The target is a DUF4242 domain-containing protein from a Chloroflexota bacterium.

Target sequence: MARFMCESYPIGIERNQLAATVDNAREIAAEMRAAGVLVNLLSSTFVPADDALFCVVEAPSDAEVISLGKRSGLQFAHVVEAFDVSTEAQTSRRE

Starting nanobody, numbered sequentially along the chain: EVQLVESGGGLVQAGGSLRLSCVASGITISNNWMAWYRQPPGNERDWVATISPEGITYADSVKGRFTVSRDNAKNTLYLQMNSLEPEDTATYYCWDVGDDIWGQGTLVTVSS

Predicted starting complex, target first:
Amino acid sequence: MARFMCESYPIGIERNQLAATVDNAREIAAEMRAAGVLVNLLSSTFVPADDALFCVVEAPSDAEVISLGKRSGLQFAHVVEAFDVSTEAQTSRRE
Amino acid sequence: EVQLVESGGGLVQAGGSLRLSCVASGITISNNWMAWYRQPPGNERDWVATISPEGITYADSVKGRFTVSRDNAKNTLYLQMNSLEPEDTATYYCWDVGDDIWGQGTLVTVSS
Repeated sequence: MARFMCESYPIGIERNQLAATVDNAREIAAEMRAAGVLVNLLSSTFVPADDALFCVVEAPSDAEVISLGKRSGLQFAHVVEAFDVSTEAQTSRRE
Repeated sequence: EVQLVESGGGLVQAGGSLRLSCVASGITISNNWMAWYRQPPGNERDWVATISPEGITYADSVKGRFTVSRDNAKNTLYLQMNSLEPEDTATYYCWDVGDDIWGQGTLVTVSS
């Protein structure tokens, strides 16, 4: 499993509607897992100054991430593999 | 109508080889994101490999033994499986990522 940083620019969406959109994306990911697609939405963070939503998605490849974006309507403009950086060594508890 | 049909499964002895085919109709797969998944009997689906315009990635358990390729003229995705092990016993599915279409699957049984 790998982690992906996904950028979305939800211009014109109010914050409560953005929260609902992210909740729907989590439900879509759960439906995808039930259908056998290995994908998890781990986190979402909105940066108002940039009108940017950043999502961390876990999947075996970027294919599952692209499918989540398409199905959920989160229109990921940028999807890149990412790794957590920490002041302590990363361990198996992250698996 | 978009359809994926897997074939090439069967019974094979450990150490043997099989080539699976996934024939697509209603779409052209030449630049599509495609994946192979497998489902062992009584277990959840596992990821096997993904092919995209940027390249091909494999699960660690199959690296060096399995190879994905495609034939654009035949609109077909292949999974070449070498050095088969009993743990490779599963129903193998191809997945068209963009269209969200799965094939029906083809059963591979590897005997010891």

All structures and binding outcomes here are computational estimates, and none has been measured.

The first mutant changes the binder's threonine 50 to proline in CDR2 and valine 97 to arginine in CDR3. Thr50 touches and hydrogen-bonds to target Ser61, while Val97 rests on target Ala63. The mutant ranks far lower than the start and has no reliable binding pose. Proline lacks the bonding hydroxyl, and arginine may be too long to fit against the target helix.

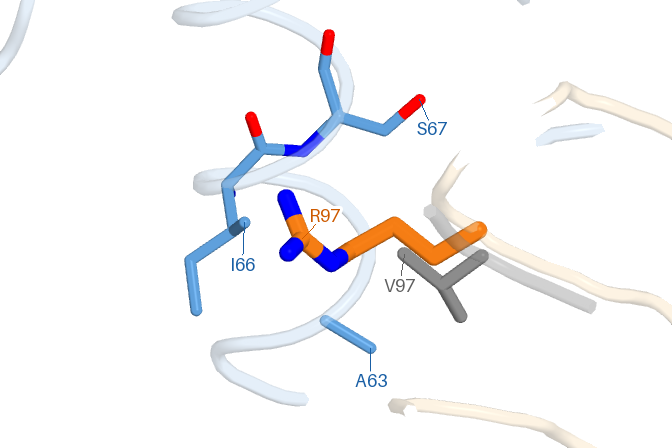
Valine 97 (gray) to arginine (orange), overlaid on the earlier pose, with target Ala63, Ile66 and Ser67 in blue. Throughout, dashed lines are the polar contacts of just the one model drawn; the text counts only contacts that most of the models share.

Again from the start, threonine 50 goes to serine opposite target Ser61, and aspartate 99, which has no steady contact, goes to glutamine. Predicted affinity decreases, and the binder's placement becomes uncertain. Serine keeps a hydroxyl, so threonine's methyl group may matter, although the lost charge at 99 could also be responsible.

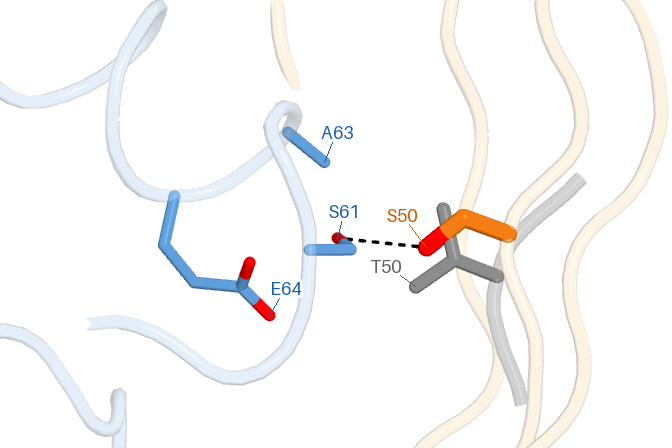
Threonine 50 to serine, with target Ser61, Ala63 and Glu64.

Valine 97 to isoleucine, over target Ala63, is paired with aspartate 100 to arginine. Asp100 lies against target Arg71 and forms a salt bridge with it. This mutant is expected to be a much weaker binder. No dependable pose emerges, but repulsion between the two arginines is a likely cause, perhaps with crowding from isoleucine.

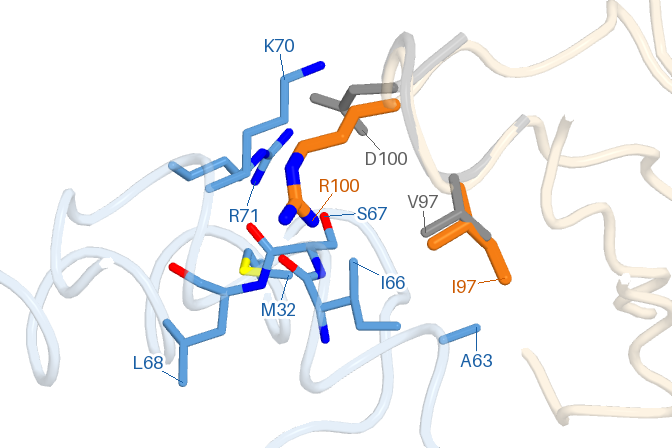
Aspartate 100 to arginine and valine 97 to isoleucine, with target residues including Ala63, Ser67 and Arg71.

In CDR2, threonine 50 changes to tyrosine and threonine 57 to aspartate. Thr50 bonds to target Ser61, which Thr57 only grazes. The pair comes out far behind in the prediction. Its contacts cannot be assigned with confidence, though a tyrosine ring could well overfill threonine's space.

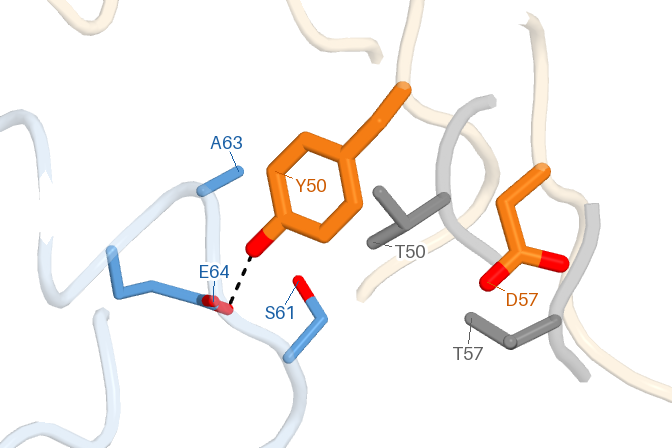
Threonine 50 to tyrosine and threonine 57 to aspartate, near target Ser61, Ala63 and Glu64.

The next mutant takes tryptophan 33 to tyrosine and serine 52 to threonine. Trp33, in CDR1, covers target Asp62, Ala63 and Ile66, while Ser52 has no consistent partner. Predicted affinity is about the same, so the start remains the running best. Tyr33 still touches target Ala63 and Ile66, and Thr52 gains no contact, suggesting that a smaller ring can serve this patch.

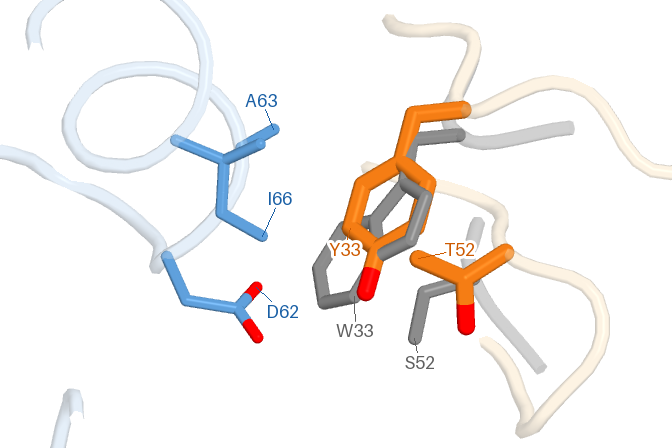
Tryptophan 33 to tyrosine and serine 52 to threonine, with target Asp62, Ala63 and Ile66.

Threonine 50 to isoleucine and threonine 57 to isoleucine alter the residue that bonds to target Ser61 and the one that brushes it. Predicted affinity is far lower, with no trustworthy pose. Isoleucine is branched like threonine but larger and nonpolar, so it may leave the target's serine without a bonding partner.

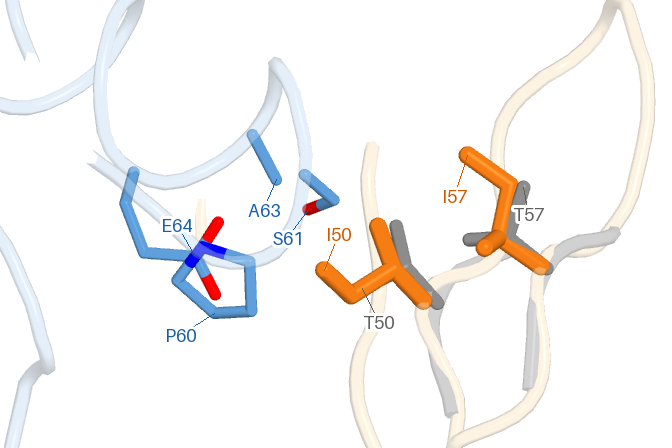
Threonines 50 and 57 to isoleucine, overlaid on the earlier pose beside target Pro60, Ser61, Ala63 and Glu64.

In CDR3, tryptophan 95 and valine 97 both change to glutamine. Trp95 spans target Val37, Glu64 and Ser67, and Val97 meets target Ala63. The mutant ranks far lower and cannot be placed reliably. Flexible, polar side chains are probably poor substitutes for this largely nonpolar surface.

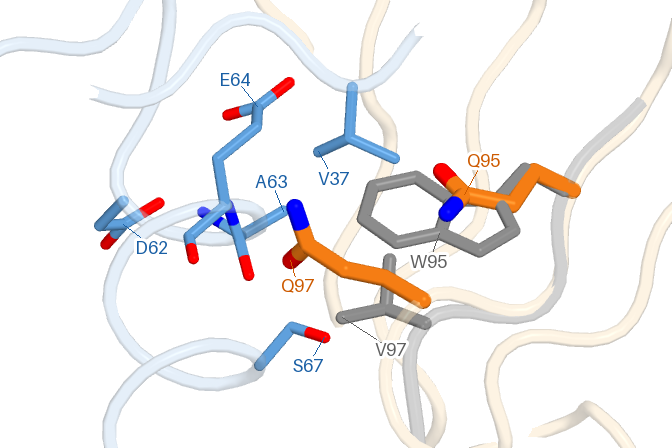
Tryptophan 95 and valine 97 to glutamine, overlaid on the earlier pose near target Val37, Ala63, Glu64 and Ser67.

Glycine 55 to arginine comes with glycine 98 to aspartate. Gly55, in CDR2, makes no lasting contact, while the Gly98 backbone hydrogen-bonds to target Lys70. Predicted affinity increases, and this mutant becomes the running best. Arg55 forms a salt bridge with target Asp62, and Asp98 forms one with target Lys70. Matching these charges probably explains the gain, though the two contributions cannot be separated.

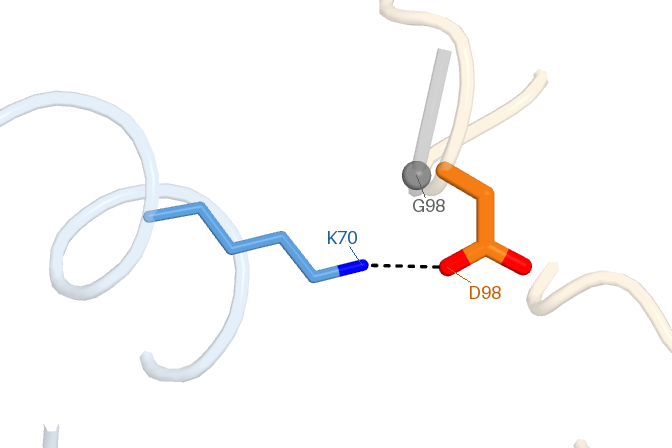
Glycine 98 to aspartate, with target Lys70.

On that design, threonine 57 changes to aspartate and valine 97 to alanine. Thr57 skims target Ser61, and Val97 sits on target Ala63. The mutant comes out far ahead in the prediction, and both changes are carried forward. Ala97 keeps its contact and adds a backbone hydrogen bond to target Ser67, perhaps because a smaller side chain lets the loop settle closer. Asp57 lies near the like charge of target Asp62, so its contacts do not explain the gain.

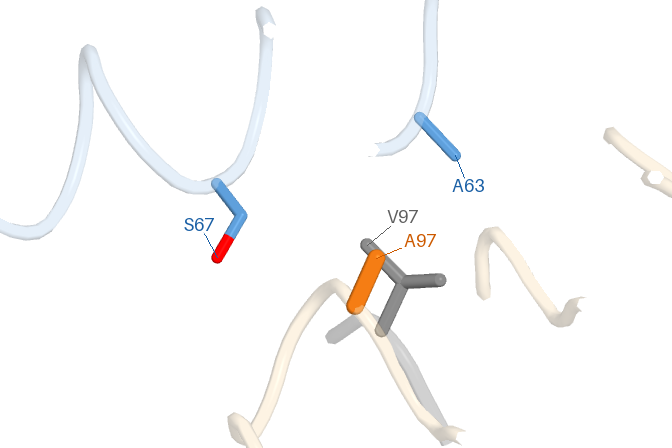
Valine 97 to alanine, with target Ala63 and Ser67.

Next come threonine 50 to arginine and aspartate 98 to glutamate, at the partners of target Ser61 and Lys70. Predicted affinity decreases sharply relative to the running best. Glu98 preserves its salt bridge, and Arg50 gains one with target Asp62 but touches target Ser61 without hydrogen-bonding to it. The added bridge apparently cannot offset the lost bond or the cost of fitting longer side chains.

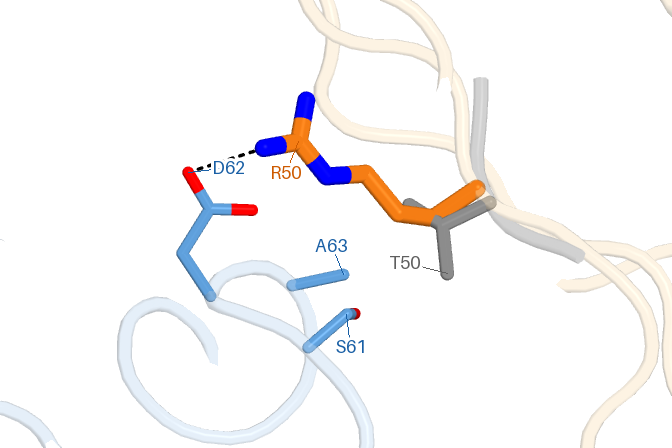
Threonine 50 to arginine, beside target Ser61, Asp62 and Ala63.

Alanine 97 changes to valine and aspartate 100 to glutamate. Ala97 contacts target Ala63 and Ser67, and Asp100 pairs with target Arg71. The result is expected to be a weaker binder. Glu100 retains the salt bridge, whereas Val97 loses the backbone bond to target Ser67. That fits a preference for a small residue at 97, although glutamate's extra length may contribute.

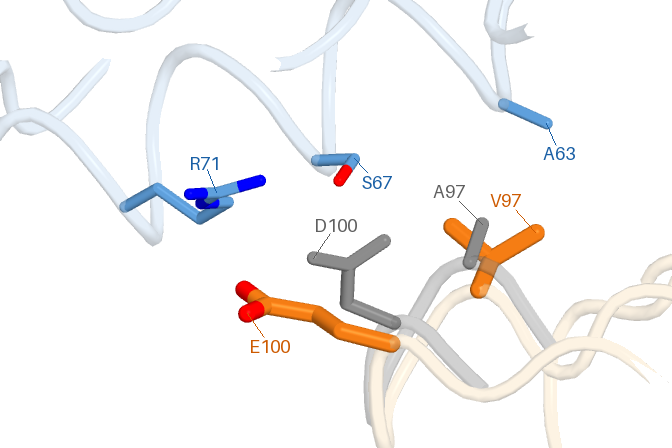
Alanine 97 to valine and aspartate 100 to glutamate, with target Ala63, Ser67 and Arg71.

Threonine 50 to histidine and arginine 55 to histidine replace the CDR2 partners of target Ser61 and Asp62. This mutant ranks far lower, and its pose is unresolved. Histidine is bulkier than threonine and mostly uncharged, so it could both crowd position 50 and forfeit the salt bridge at 55.

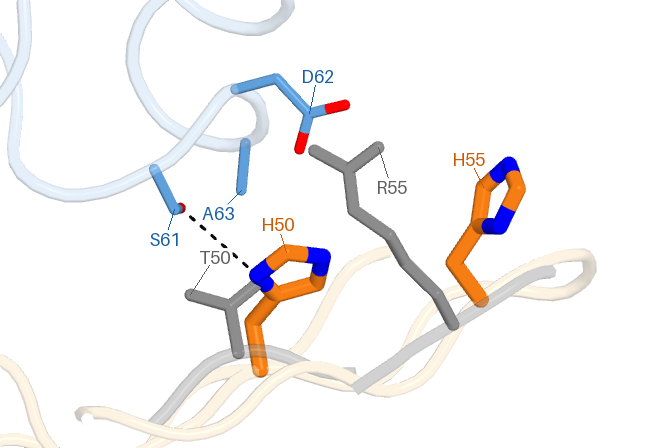
Threonine 50 and arginine 55 to histidine, near target Ser61, Asp62 and Ala63.

Alanine 97 to histidine is combined with aspartate 100 to tryptophan, where CDR3 meets target Ala63, Ser67 and Arg71. Predicted affinity is much lower. With no convincing pose, a reasonable guess is that the rings obstruct the loop's approach while the target's arginine loses its acidic partner.

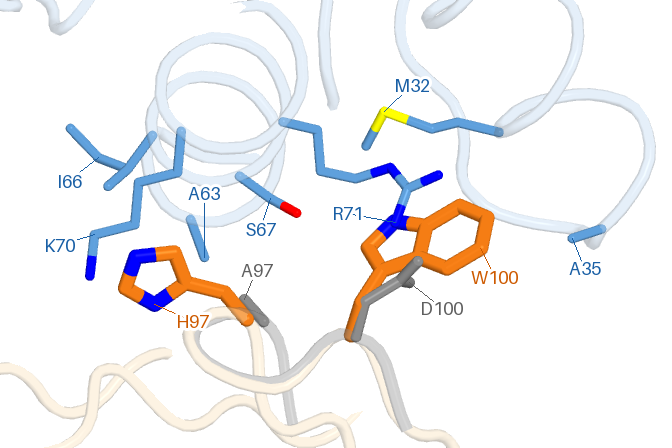
Alanine 97 to histidine and aspartate 100 to tryptophan, with target residues including Ala63, Ser67 and Arg71.

Another mutant changes tryptophan 33 to valine and tryptophan 95 to histidine. In the running best, Trp33 covers target Asp62, Ala63 and Ile66, and Trp95 covers target Val37, Ala63, Glu64 and Ser67. It comes out far behind in the prediction. Val33 still reaches target Ala63 and Ile66, but His95 merely grazes target Ser67, and the binder shifts. Its framework Tyr37 loses hold of target Leu38, while new contacts include a salt bridge from Arg55 to target Glu81. These seem insufficient to replace the broad rings.

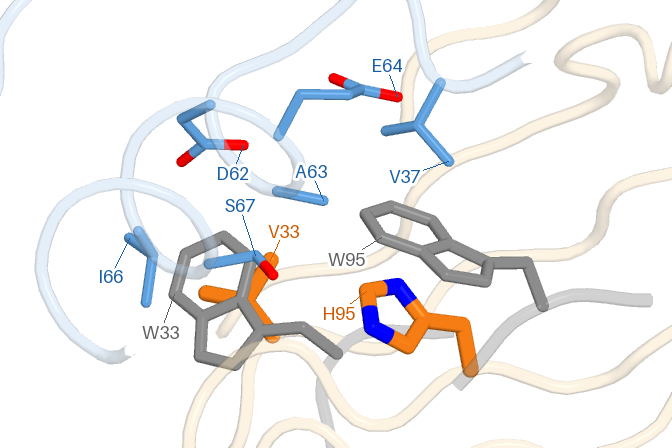
Tryptophan 33 to valine and tryptophan 95 to histidine, with target residues including Val37, Ala63, Ile66 and Ser67.

Threonine 50 goes to histidine opposite target Ser61, and alanine 97 goes to glutamine opposite target Ala63 and Ser67. A much weaker binder is expected, with no settled placement. Both changes add bulk where the fit appears tight, and either could be responsible.

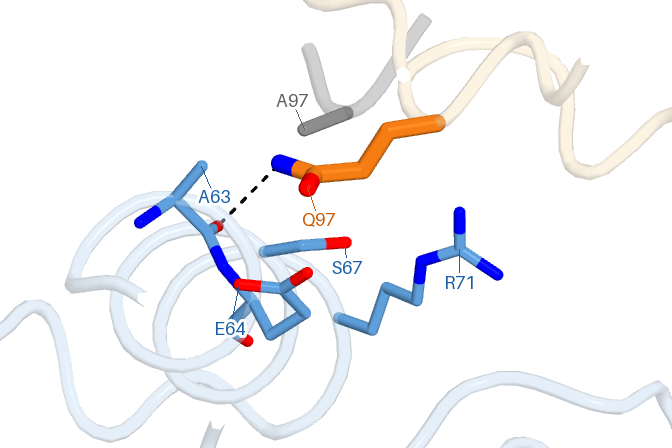
Alanine 97 to glutamine, beside target Ala63, Glu64, Ser67 and Arg71.

Arginine 55 to leucine accompanies tryptophan 95 to glutamate. Arg55 pairs with target Asp62, and Trp95 lies across the patch around target Val37 and Glu64. Predicted affinity decreases steeply, and no clear pose is found. Leucine cannot form a salt bridge, and glutamate would probably bring a negative charge close to target Glu64.

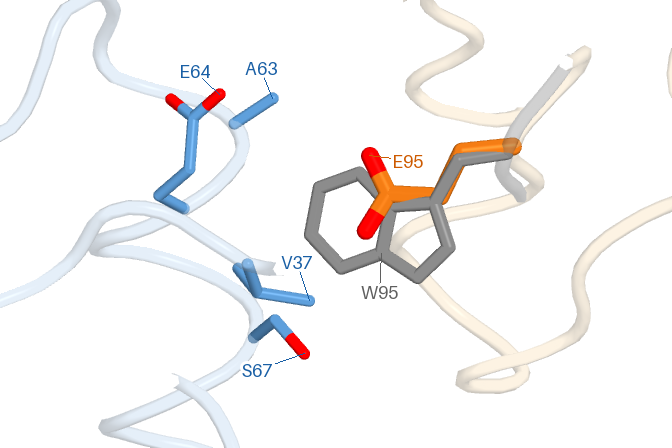
Tryptophan 95 to glutamate, overlaid on the earlier pose with target Val37, Ala63, Glu64 and Ser67.

In CDR1, isoleucine 29 changes to leucine and tryptophan 33 to histidine. Ile29 has no regular contact, while Trp33 rests on target Asp62, Ala63 and Ile66. The mutant ranks higher and becomes the running best. His33 keeps those contacts, and Leu29 gains none. Elsewhere, Ser52 now hydrogen-bonds to target Asp62, and Arg55 leans against that same residue. Binder Tyr37 trades target Leu38 for target Val37, and Ala97 loses its bond to target Ser67. The smaller ring may let CDR2 close around the target's aspartate, though Leu29 could also help by reshaping CDR1.

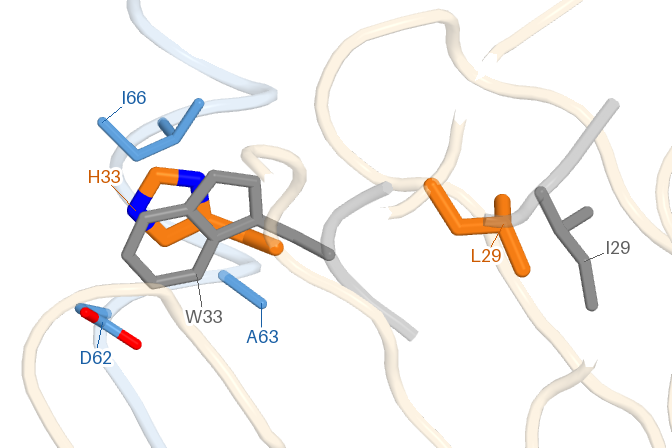
Tryptophan 33 to histidine and isoleucine 29 to leucine, with target Asp62, Ala63 and Ile66.

This mutant is the best overall, carrying Leu29, His33, Arg55, Asp57, Ala97 and Asp98. Its predicted affinity is far higher than that of the start, and its interface is modelled with confidence.

Final sequence: EVQLVESGGGLVQAGGSLRLSCVASGITLSNNHMAWYRQPPGNERDWVATISPERIDYADSVKGRFTVSRDNAKNTLYLQMNSLEPEDTATYYCWDADDDIWGQGTLVTVSS

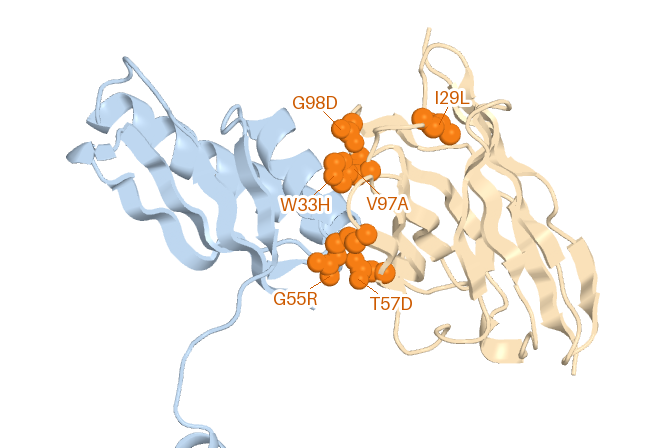
The whole final complex, with the target pale blue, the binder pale orange and side chains that differ from the start as orange spheres.

The predictions favor a binder that fits closely against the target's helical surface from Asp62 to Arg71, though paired changes make each preference an inference. At the center, they favor a broad tryptophan at binder position 95, a small alanine at 97 and a ring at 33, where histidine suffices. Position 50 suits threonine, compact and able to hydrogen-bond to target Ser61. The framework contributes too, with Tyr37 and Trp102 on target Val37, Tyr37 bonding to target Glu64, and Trp47 on target Pro60 and Ser61.

Around this core, the predictions favor complementary polar groups: aspartates at 98 and 100 for target Lys70 and Arg71, serine at 52 for target Asp62, and arginine at 55, which in the final model touches target Asp62 and forms its salt bridge with target Glu81. They disfavor replacing Thr50 or Trp95, enlarging residue 97 and removing the negative charge at 100.